# Minibinder variants against GreA

The target is transcription elongation factor GreA.

Target sequence: MSSIPISVEGFKQLEKELDRLKKERPGVIQAIKEAREEGDLSENAGYDAARERQGMLEARIKYIESRMAQFNVIDLDTISGDKVMFGATVKIEDLESGEEKEYTLLGPDEADYAKGSISVQSPVARAMLGKEEGDEIVVDAPRGKIHYEIVSIRFLGTKGQQR

Starting binder sequence: GKKEEAKKEFTEILEKYAPYLGDQAEELAPILFKAVEGNDYSGSYNYVASEVDKLMPPPEAEDAKKEIQEVIEKVKKQ

Predicted structure:
């Protein structure tokens, strides 16, 4: 049985999303029913839109439920260390451009690049895992190989997720 | 047909970016396939684009979104 890492906060957010989605079901079912009862099925854009929403809603619910059965929920406030691992906030430098980036390694179901987190399954994260400050990594991206140096590793806990 | 070709192209795009998408590719494929079958892309594309933006750095995310949009435009074209 596989185990999918996720932070306590990420798990809570998925629970809230799952609950919200399940509460939307009755409204979507009613919208389909009302569109059908209006009798203009030949140009029924409202019916088509309601059916698309239903499909997306049910697919998302099913996906979240199947993922939740596999989660290993990790409290970021209990981890620390000197190597890159789940929950670490890692600053890296692109060795060619000198550009620095900082990422928090989180689970695939909670990662949000715009908020400064990346999935532990991503190429950058996989190359970093187990490494120490000063180590160099090579990441294979569709655009080519990128060389980084690990500048710092910090464990900021749950507070580090609030960007 | 155009629909089957579009589904194949979406699969190829998702496989190309699988190193970033990981398990989430399994969620995204059915969403794009249903959009093709229903010929209604707005909600499905917005959701997929949002997930791509979360999982990929900006250059790769923009490339992936552009490739997806190009397939959508092909299907919509008569």
């Amino acid at each position: 049985m596989s185990s999918i890492p996720i932070s306590v906060e990420g798990f809570k957010q998925l629970e809230k999303e799952l609950d919200r989605l399940k509460k939307e079901r009755p409204g979507v079912i009613q919208a389909i029913k009302e569109a059908r009862e209006e009798g203009d099925l030949s140009e029924n854009a409202g019916y088509d839109a309601a059916r698309e929403r239903q499909g997306m809603l049910e697919a998302r619910i099913k996906y979240i439920e199947s993922r939740m059965a596999q989660f290993n929920v990790i409290d970021l406030d209990t981890i620390s260390g000197d190597k890159v691992m789940f929950g670490a906030t890692v600053k890296i430098e692109d060795l060619e451009s000198g550009e620095e980036k900082e990422y928090t390694l989180l689970g695939p179901d909670e990662a949000d690049y715009a908020k400064g987190s990346i999935s532990v399954q991503s190429p950058v994260a996989r190359a970093m895992l187990g490494k120490e400050e000063g180590d160099e990594i090579v990441v294979d991206a569709p655009r080519g190989k990128i060389h980084y140096e690990i500048v710092s590793i910090r464990f900021l806990g749950t507070k580090g997720q609030q960007r | 047909g155009k629909k089957e070709e579009a589904k194949k192209e979406f699969t190829e795009i998702l496989e190309k970016y699988a190193p970033y998408l990981g398990d989430q590719a399994e969620e995204l494929a059915p969403i794009l396939f249903k959009a093709v079958e229903g010929n209604d892309y707005s909600g499905s594309y917005n959701y997929v684009a949002s997930e791509v933006d979360k999982l990929m750095p900006p250059p790769e995310a923009e490339d992936a979104k552009k490739e997806i949009q190009e397939v959508i435009e092909k299907v919509k074209k008569q």

Every structure and binding outcome here comes from a computed prediction, not a measurement.

Trial 1. Relative to the running best, initially the starting design, Gly43 to Met with Ser44 to Asp leaves the predicted association about the same. In binder helix 3, Met43 reaches target Arg53, while Asp44 gives up the serine's hydrogen bonds to target Glu52. A like-charge approach between binder Asp40 and Glu52 also disappears, so gains and losses may cancel. Neither mutation is kept.

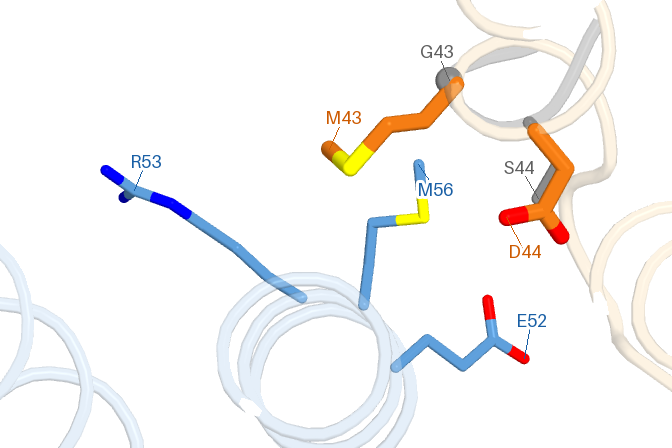
Gly43 to Met and Ser44 to Asp, with old side chains gray, new ones orange, and target Glu52, Arg53 and Met56 blue. Dashes in these pictures mark polar contacts in a single prediction; the text follows the consensus of the predictions, so the two can differ.

Trial 2. The short version for Asp53 to Ile: worse predicted binding. The aspartate, in helix 3, only grazes target Tyr113, and the isoleucine makes no lasting target contact. So small a change in contacts does not explain the decline. Asp53 stays.

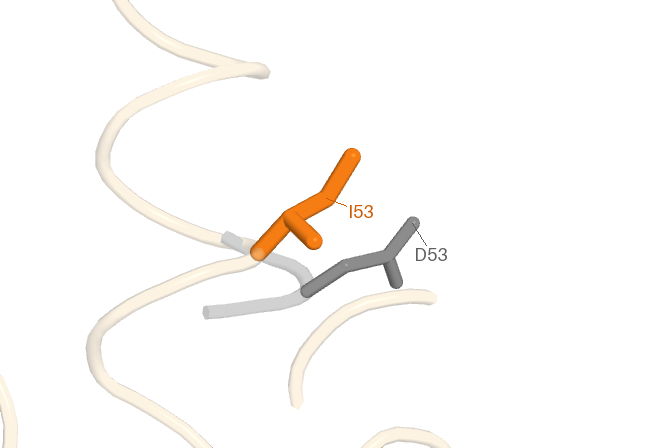
Asp53 to Ile, with no target residue near enough to draw.

Trial 3. The takeaway for Pro59 to Gln with Asp63 to Glu: modelled binding holds steady. In helix 4, Pro59 rests against target Arg143 and Asp63 forms a salt bridge with it. Gln59 only brushes that arginine and Glu63 has no stable partner, which suggests that these contacts contribute little. The pair is not carried forward.

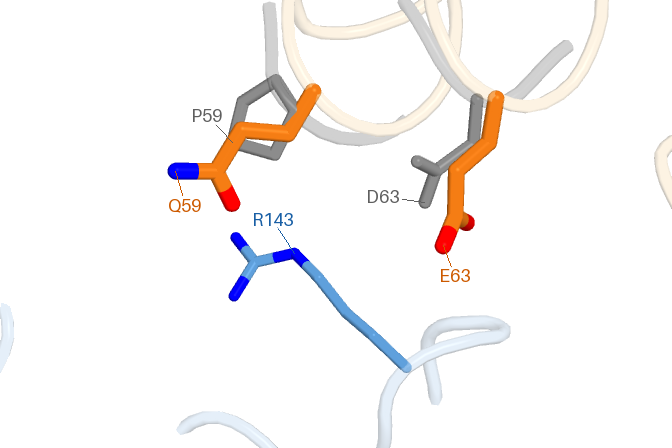
Pro59 to Gln and Asp63 to Glu, shown with target Arg143.

Trial 4. Against the running best, Ser44 to Thr makes little difference to the computed association. Threonine retains a hydroxyl and a hydrogen bond to target Glu52, although the backbone hydrogen bond goes. Elsewhere, binder Ile31 gains contact with target Ala59. The extra methyl group seems to be tolerated, but Ser44 stays.

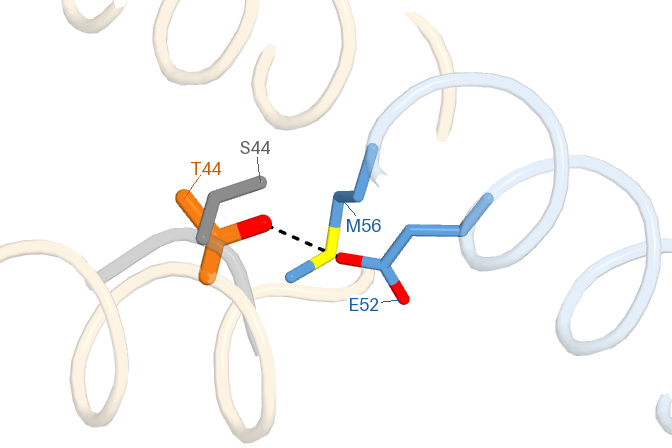
Ser44 to Thr, shown with target Glu52 and Met56.

Trial 5. In short, Glu27 to Asp is expected to worsen binding. From helix 2, the glutamate forms a salt bridge with target Arg60 and lies against target Tyr63. Aspartate loses the bridge and only skims the ring, and binder Ser44 loses its backbone hydrogen bond to target Glu52. The charge is unchanged, so shorter reach is the likely cause. Glu27 is retained.

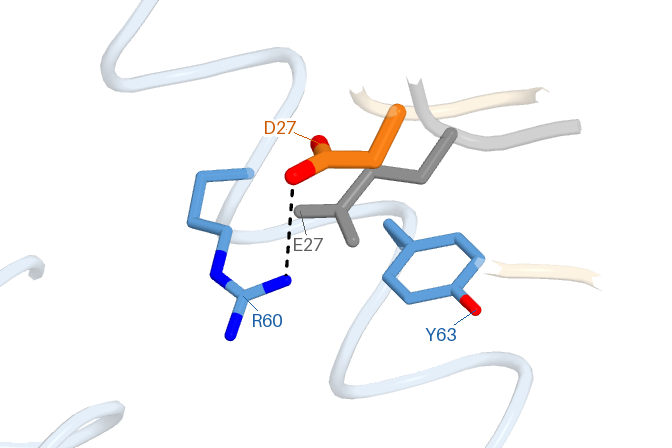
Glu27 to Asp, shown with target Arg60 and Tyr63.

Trial 6. The takeaway for Tyr47 to Glu: predicted binding deteriorates sharply. This helix 3 tyrosine lies against target Met56 and Arg60 and hydrogen-bonds to the arginine. With glutamate, the binder cannot be placed reliably on the target. An acid could in principle pair with Arg60, but it probably cannot replace the ring's broad packing surface. Tyr47 stays.

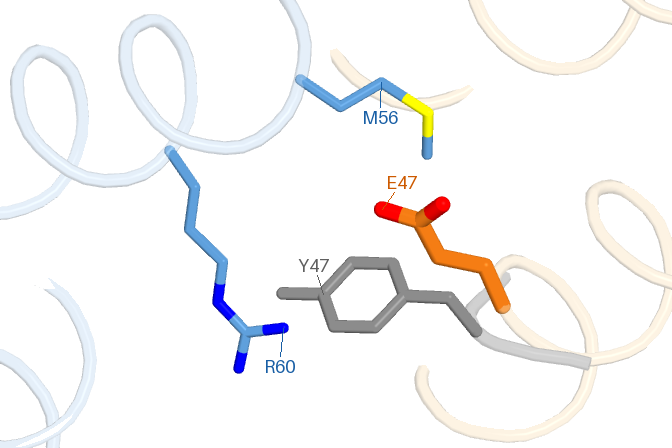
Tyr47 to Glu, shown with target Met56 and Arg60.

Trial 7. Relative to the running best, Asp40 to Ser strengthens the predicted association. The loop aspartate holds a negative charge close to target Glu52. Serine instead hydrogen-bonds to Glu52 and also contacts target Asp48, plausibly turning repulsion into attraction at this acidic patch. Binder Glu27 and Ile31 gain packing against target Arg60 and Ala59, respectively. This variant becomes the running best.

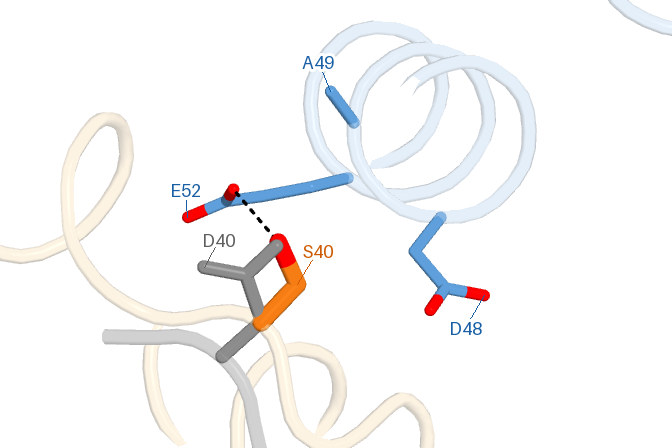
Asp40 to Ser, shown with target Asp48, Ala49 and Glu52.

Trial 8. The short version for Tyr41 to Lys with Ser42 to Tyr: much worse computed binding. Both original helix 3 residues only graze target Glu52. Tyr42 still does, while Lys41 has no steady contact. Farther away, binder Gln24 loses a backbone hydrogen bond to target Tyr63, and binder Glu27 and Ile31 lose packing against target Arg60 and Met56. The effect may be indirect and cannot be assigned to either mutation alone. Both are dropped.

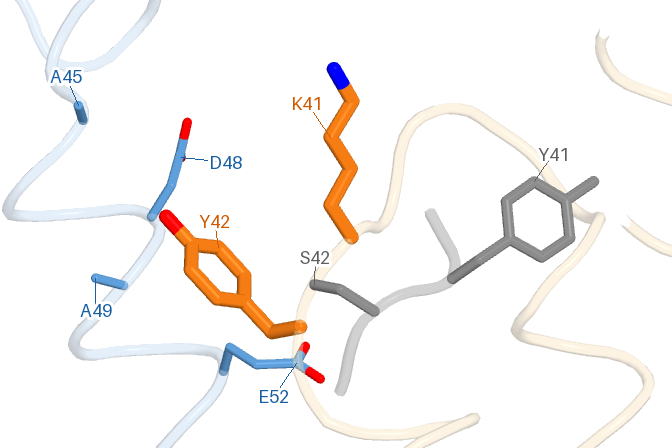
Tyr41 to Lys and Ser42 to Tyr, with the old binder overlaid on the new pose, beside target Ala45, Asp48, Ala49 and Glu52.

Trial 9. For Pro19 to His, the takeaway is that modelled binding deteriorates. The helix 1 proline lightly touches target Gln121, Ser122 and Pro123, whereas histidine sits more firmly against Pro123. Binder Gln24 trades its backbone hydrogen bond to target Tyr63 for new bonds to target Tyr63, Pro108 and Asp109, and binder Ile31 loses packing with target Ala59. These mixed changes give no clear explanation. Pro19 stays.

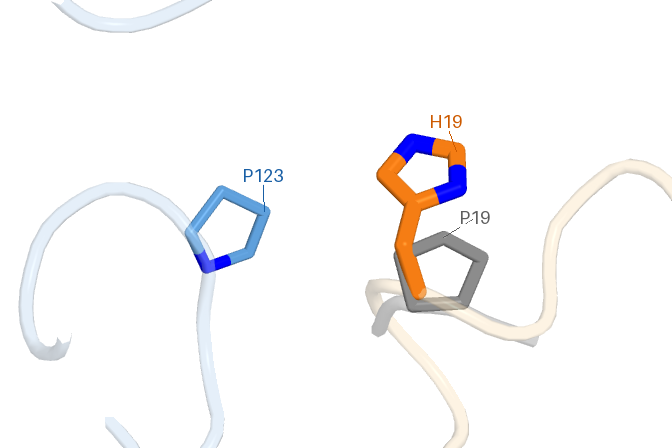
Pro19 to His, shown with target Pro123.

Trial 10. Compared with the running best, Asp23 to Leu with Pro57 to Ile greatly weakens the predicted association. Asp23, in helix 2, forms a salt bridge with target Arg67, and the loop residue Pro57 rests on target Tyr113. The variant has no dependable bound arrangement. Leucine cannot form that salt bridge and isoleucine lacks proline's backbone constraint, so either or both could be responsible. Neither is kept.

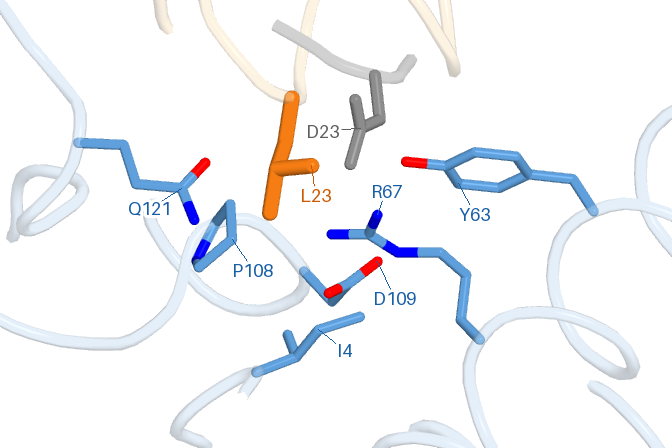
Asp23 to Leu, with the variant overlaid on the earlier pose, among target residues including Tyr63, Arg67, Asp109 and Gln121.

Trial 11. The short version for Ser42 to Lys: no real change in expected binding. Either side chain only brushes target Glu52, and the added positive charge forms no salt bridge. Simply being near the acidic patch appears insufficient. Ser42 remains.

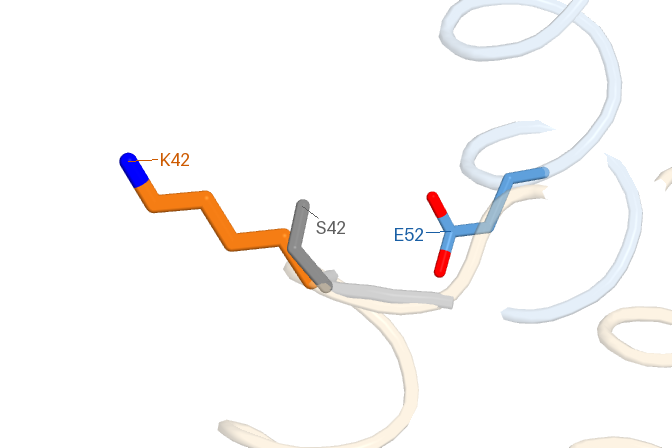
Ser42 to Lys, shown with target Glu52.

Trial 12. The takeaway for Gly38 to Ala: predicted binding improves greatly. The helix 2 glycine scarcely reaches target Asp48, while alanine nestles against target Arg51 and Glu52. Binder Ser44 also gains contact with target Met56. The methyl group probably fills a small gap, and alanine's preference for helices may steady the backbone. Ala38 joins Ser40 in the running best.

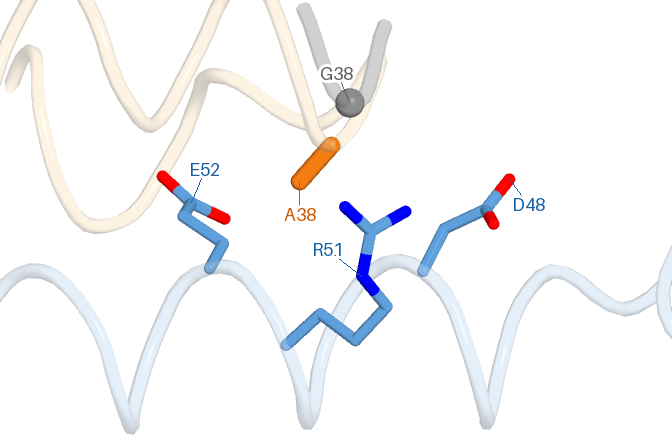
Gly38 to Ala, shown with target Asp48, Arg51 and Glu52.

Trial 13. Relative to the running best, Leu55 to Met leaves the modelled association essentially unaltered. The helix 3 leucine makes glancing contact with target Pro108 and Tyr113, and methionine only with Tyr113. Exchanging similar hydrophobic side chains seems to matter little at such a marginal contact. Leu55 stays.

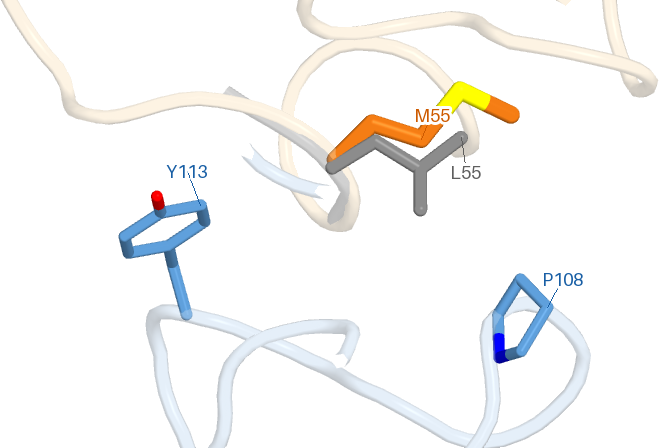
Leu55 to Met, shown with target Pro108 and Tyr113.

Trial 14. In brief, Ser44 to Trp is predicted to make binding much worse. Tryptophan still lies against target Glu52 and Met56 but loses the hydrogen bonds to Glu52. Binder Glu27 and Ile31 lose packing along the target helix, although binder Asp23 and Gln24 gain hydrogen bonds elsewhere. Trial 1 gives up the same Glu52 bonds at no net cost, so bulk is the likelier problem. Ser44 is retained.

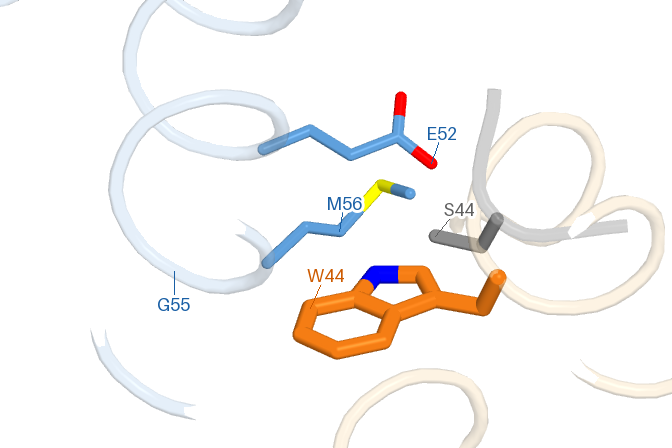
Ser44 to Trp, shown with target Glu52, Gly55 and Met56.

Trial 15. The takeaway for Tyr20 to Ile: computed binding deteriorates steeply. The helix 1 tyrosine spans target Pro123 and Pro142, whereas isoleucine meets target Ala141 and Pro142 and the binder shifts. Helix 1 picks up contacts near there, but binder Asp23 loses its salt bridge to target Arg67 and binder Gln24 its packing with target Tyr63. The aromatic ring may help set the whole binder's position. Tyr20 stays.

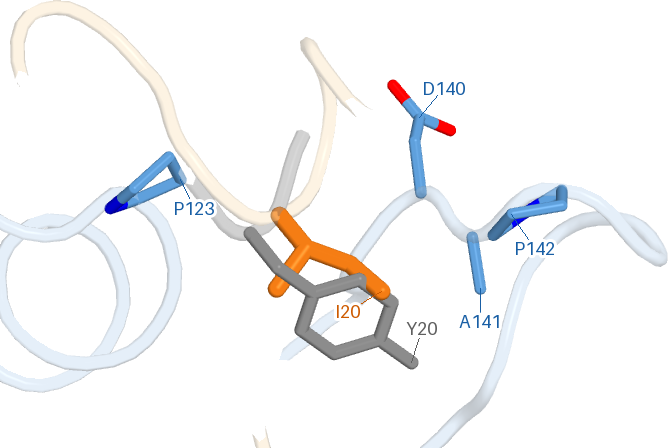
Tyr20 to Ile, with the old binder overlaid on the new pose, beside target Pro123, Asp140, Ala141 and Pro142.

Trial 16. Against the running best, Pro57 to Met greatly weakens the predicted association. Proline sits against the ring of target Tyr113, and with methionine no trustworthy placement emerges. This mutation isolates position 57 and suggests that proline's compact, rigid ring matters in this loop. Its loss might also account for trial 10, leaving the role of binder Asp23 unresolved. Pro57 is kept.

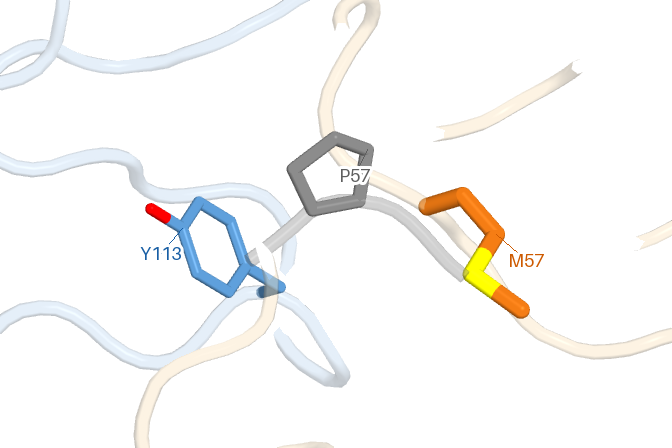
Pro57 to Met, shown with target Tyr113.

Trial 17. The short version for Pro30 to Tyr with Lys34 to Ile: better predicted binding. In helix 2, Tyr30 settles against target Ala59, which the proline hardly reaches. Ile34 keeps the lysine's contact with target Gly55 and adds target Glu52, while binder Glu27, Ile31 and Ser44 each shed some packing. Nonpolar cover over small target residues may help, as may removing a proline from a helix, but the contributions cannot be separated. Both mutations enter the running best.

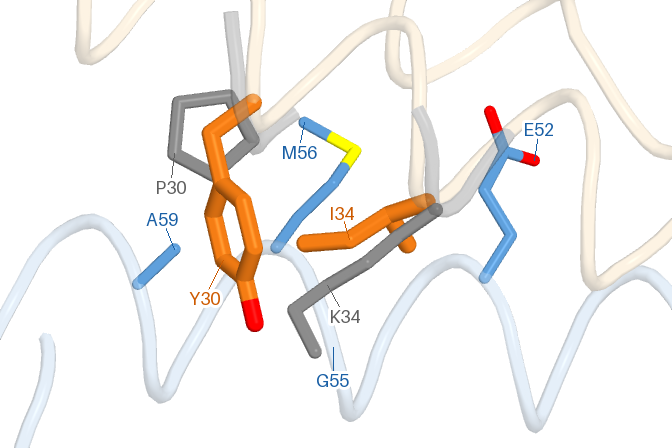
Pro30 to Tyr and Lys34 to Ile, shown with target Glu52, Gly55, Met56 and Ala59.

Trial 18. The takeaway for Glu60 to Gln: expected binding holds steady. Both versions of this helix 4 residue lean against target Pro142, so the contact appears not to depend on charge. Glu60 stays.

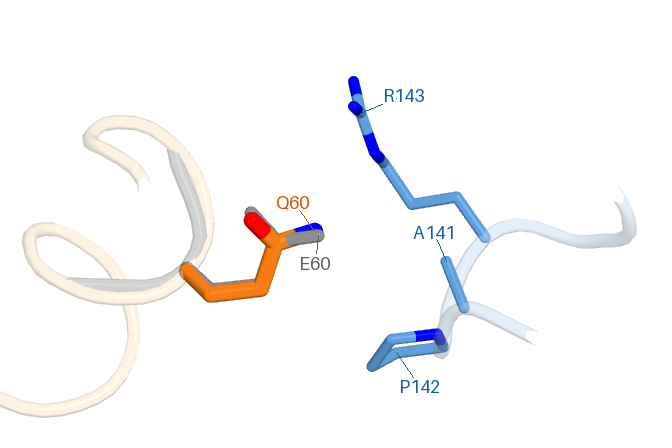
Glu60 to Gln, shown with target Ala141, Pro142 and Arg143.

The best design overall is the trial 17 variant, which carries Asp40 to Ser, Gly38 to Ala, Pro30 to Tyr and Lys34 to Ile. Its predicted binding is far better than the starting design's, and its interface is modelled with confidence.

Final binder sequence: GKKEEAKKEFTEILEKYAPYLGDQAEELAYILFIAVEANSYSGSYNYVASEVDKLMPPPEAEDAKKEIQEVIEKVKKQ

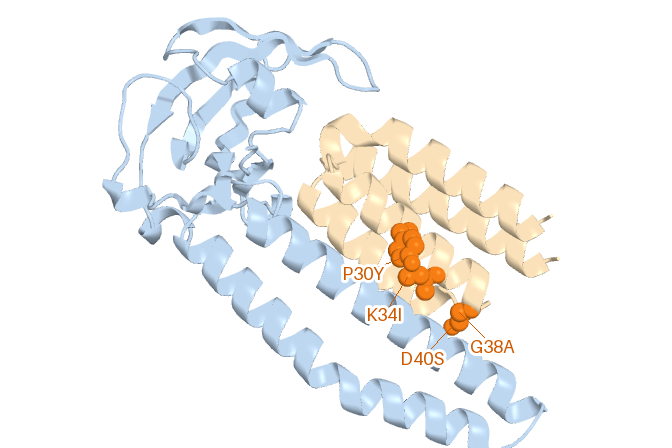
The final complex, with the target pale blue, the binder pale orange, and side chains that differ from the start as orange spheres.

Around target Asp48, Arg51 and Glu52, the predictions favor small binder residues: alanine at 38 for close packing and a neutral hydrogen-bonding serine at 40. Serine or threonine suits position 44. Along target Gly55, Met56, Ala59 and Arg60, they favor the binder's aromatic Tyr47 and the pairing of Tyr30 with Ile34. Glutamate is preferred to aspartate at binder position 27, beside target Tyr63.

At the other end of the site, they favor binder Tyr20 against target Pro123 and Pro142, and binder Pro57 against target Tyr113. The salt bridge from binder Asp23 to target Arg67 persists in the final model, as do the backbone hydrogen bonds from binder Gln24 and Lys54 to target Tyr63 and Tyr113, but none of these positions is tested alone. Binder positions 55, 59, 60 and 63 tolerate the substitutions tried.

The predictions disfavor an acid at binder position 40 or 47, a bulky ring at 44, and the tested replacements for Tyr20 and Pro57. They also disfavor Pro19 to His, Asp53 to Ile, and Tyr41 to Lys combined with Ser42 to Tyr, so a residue with little target contact is not necessarily free to change.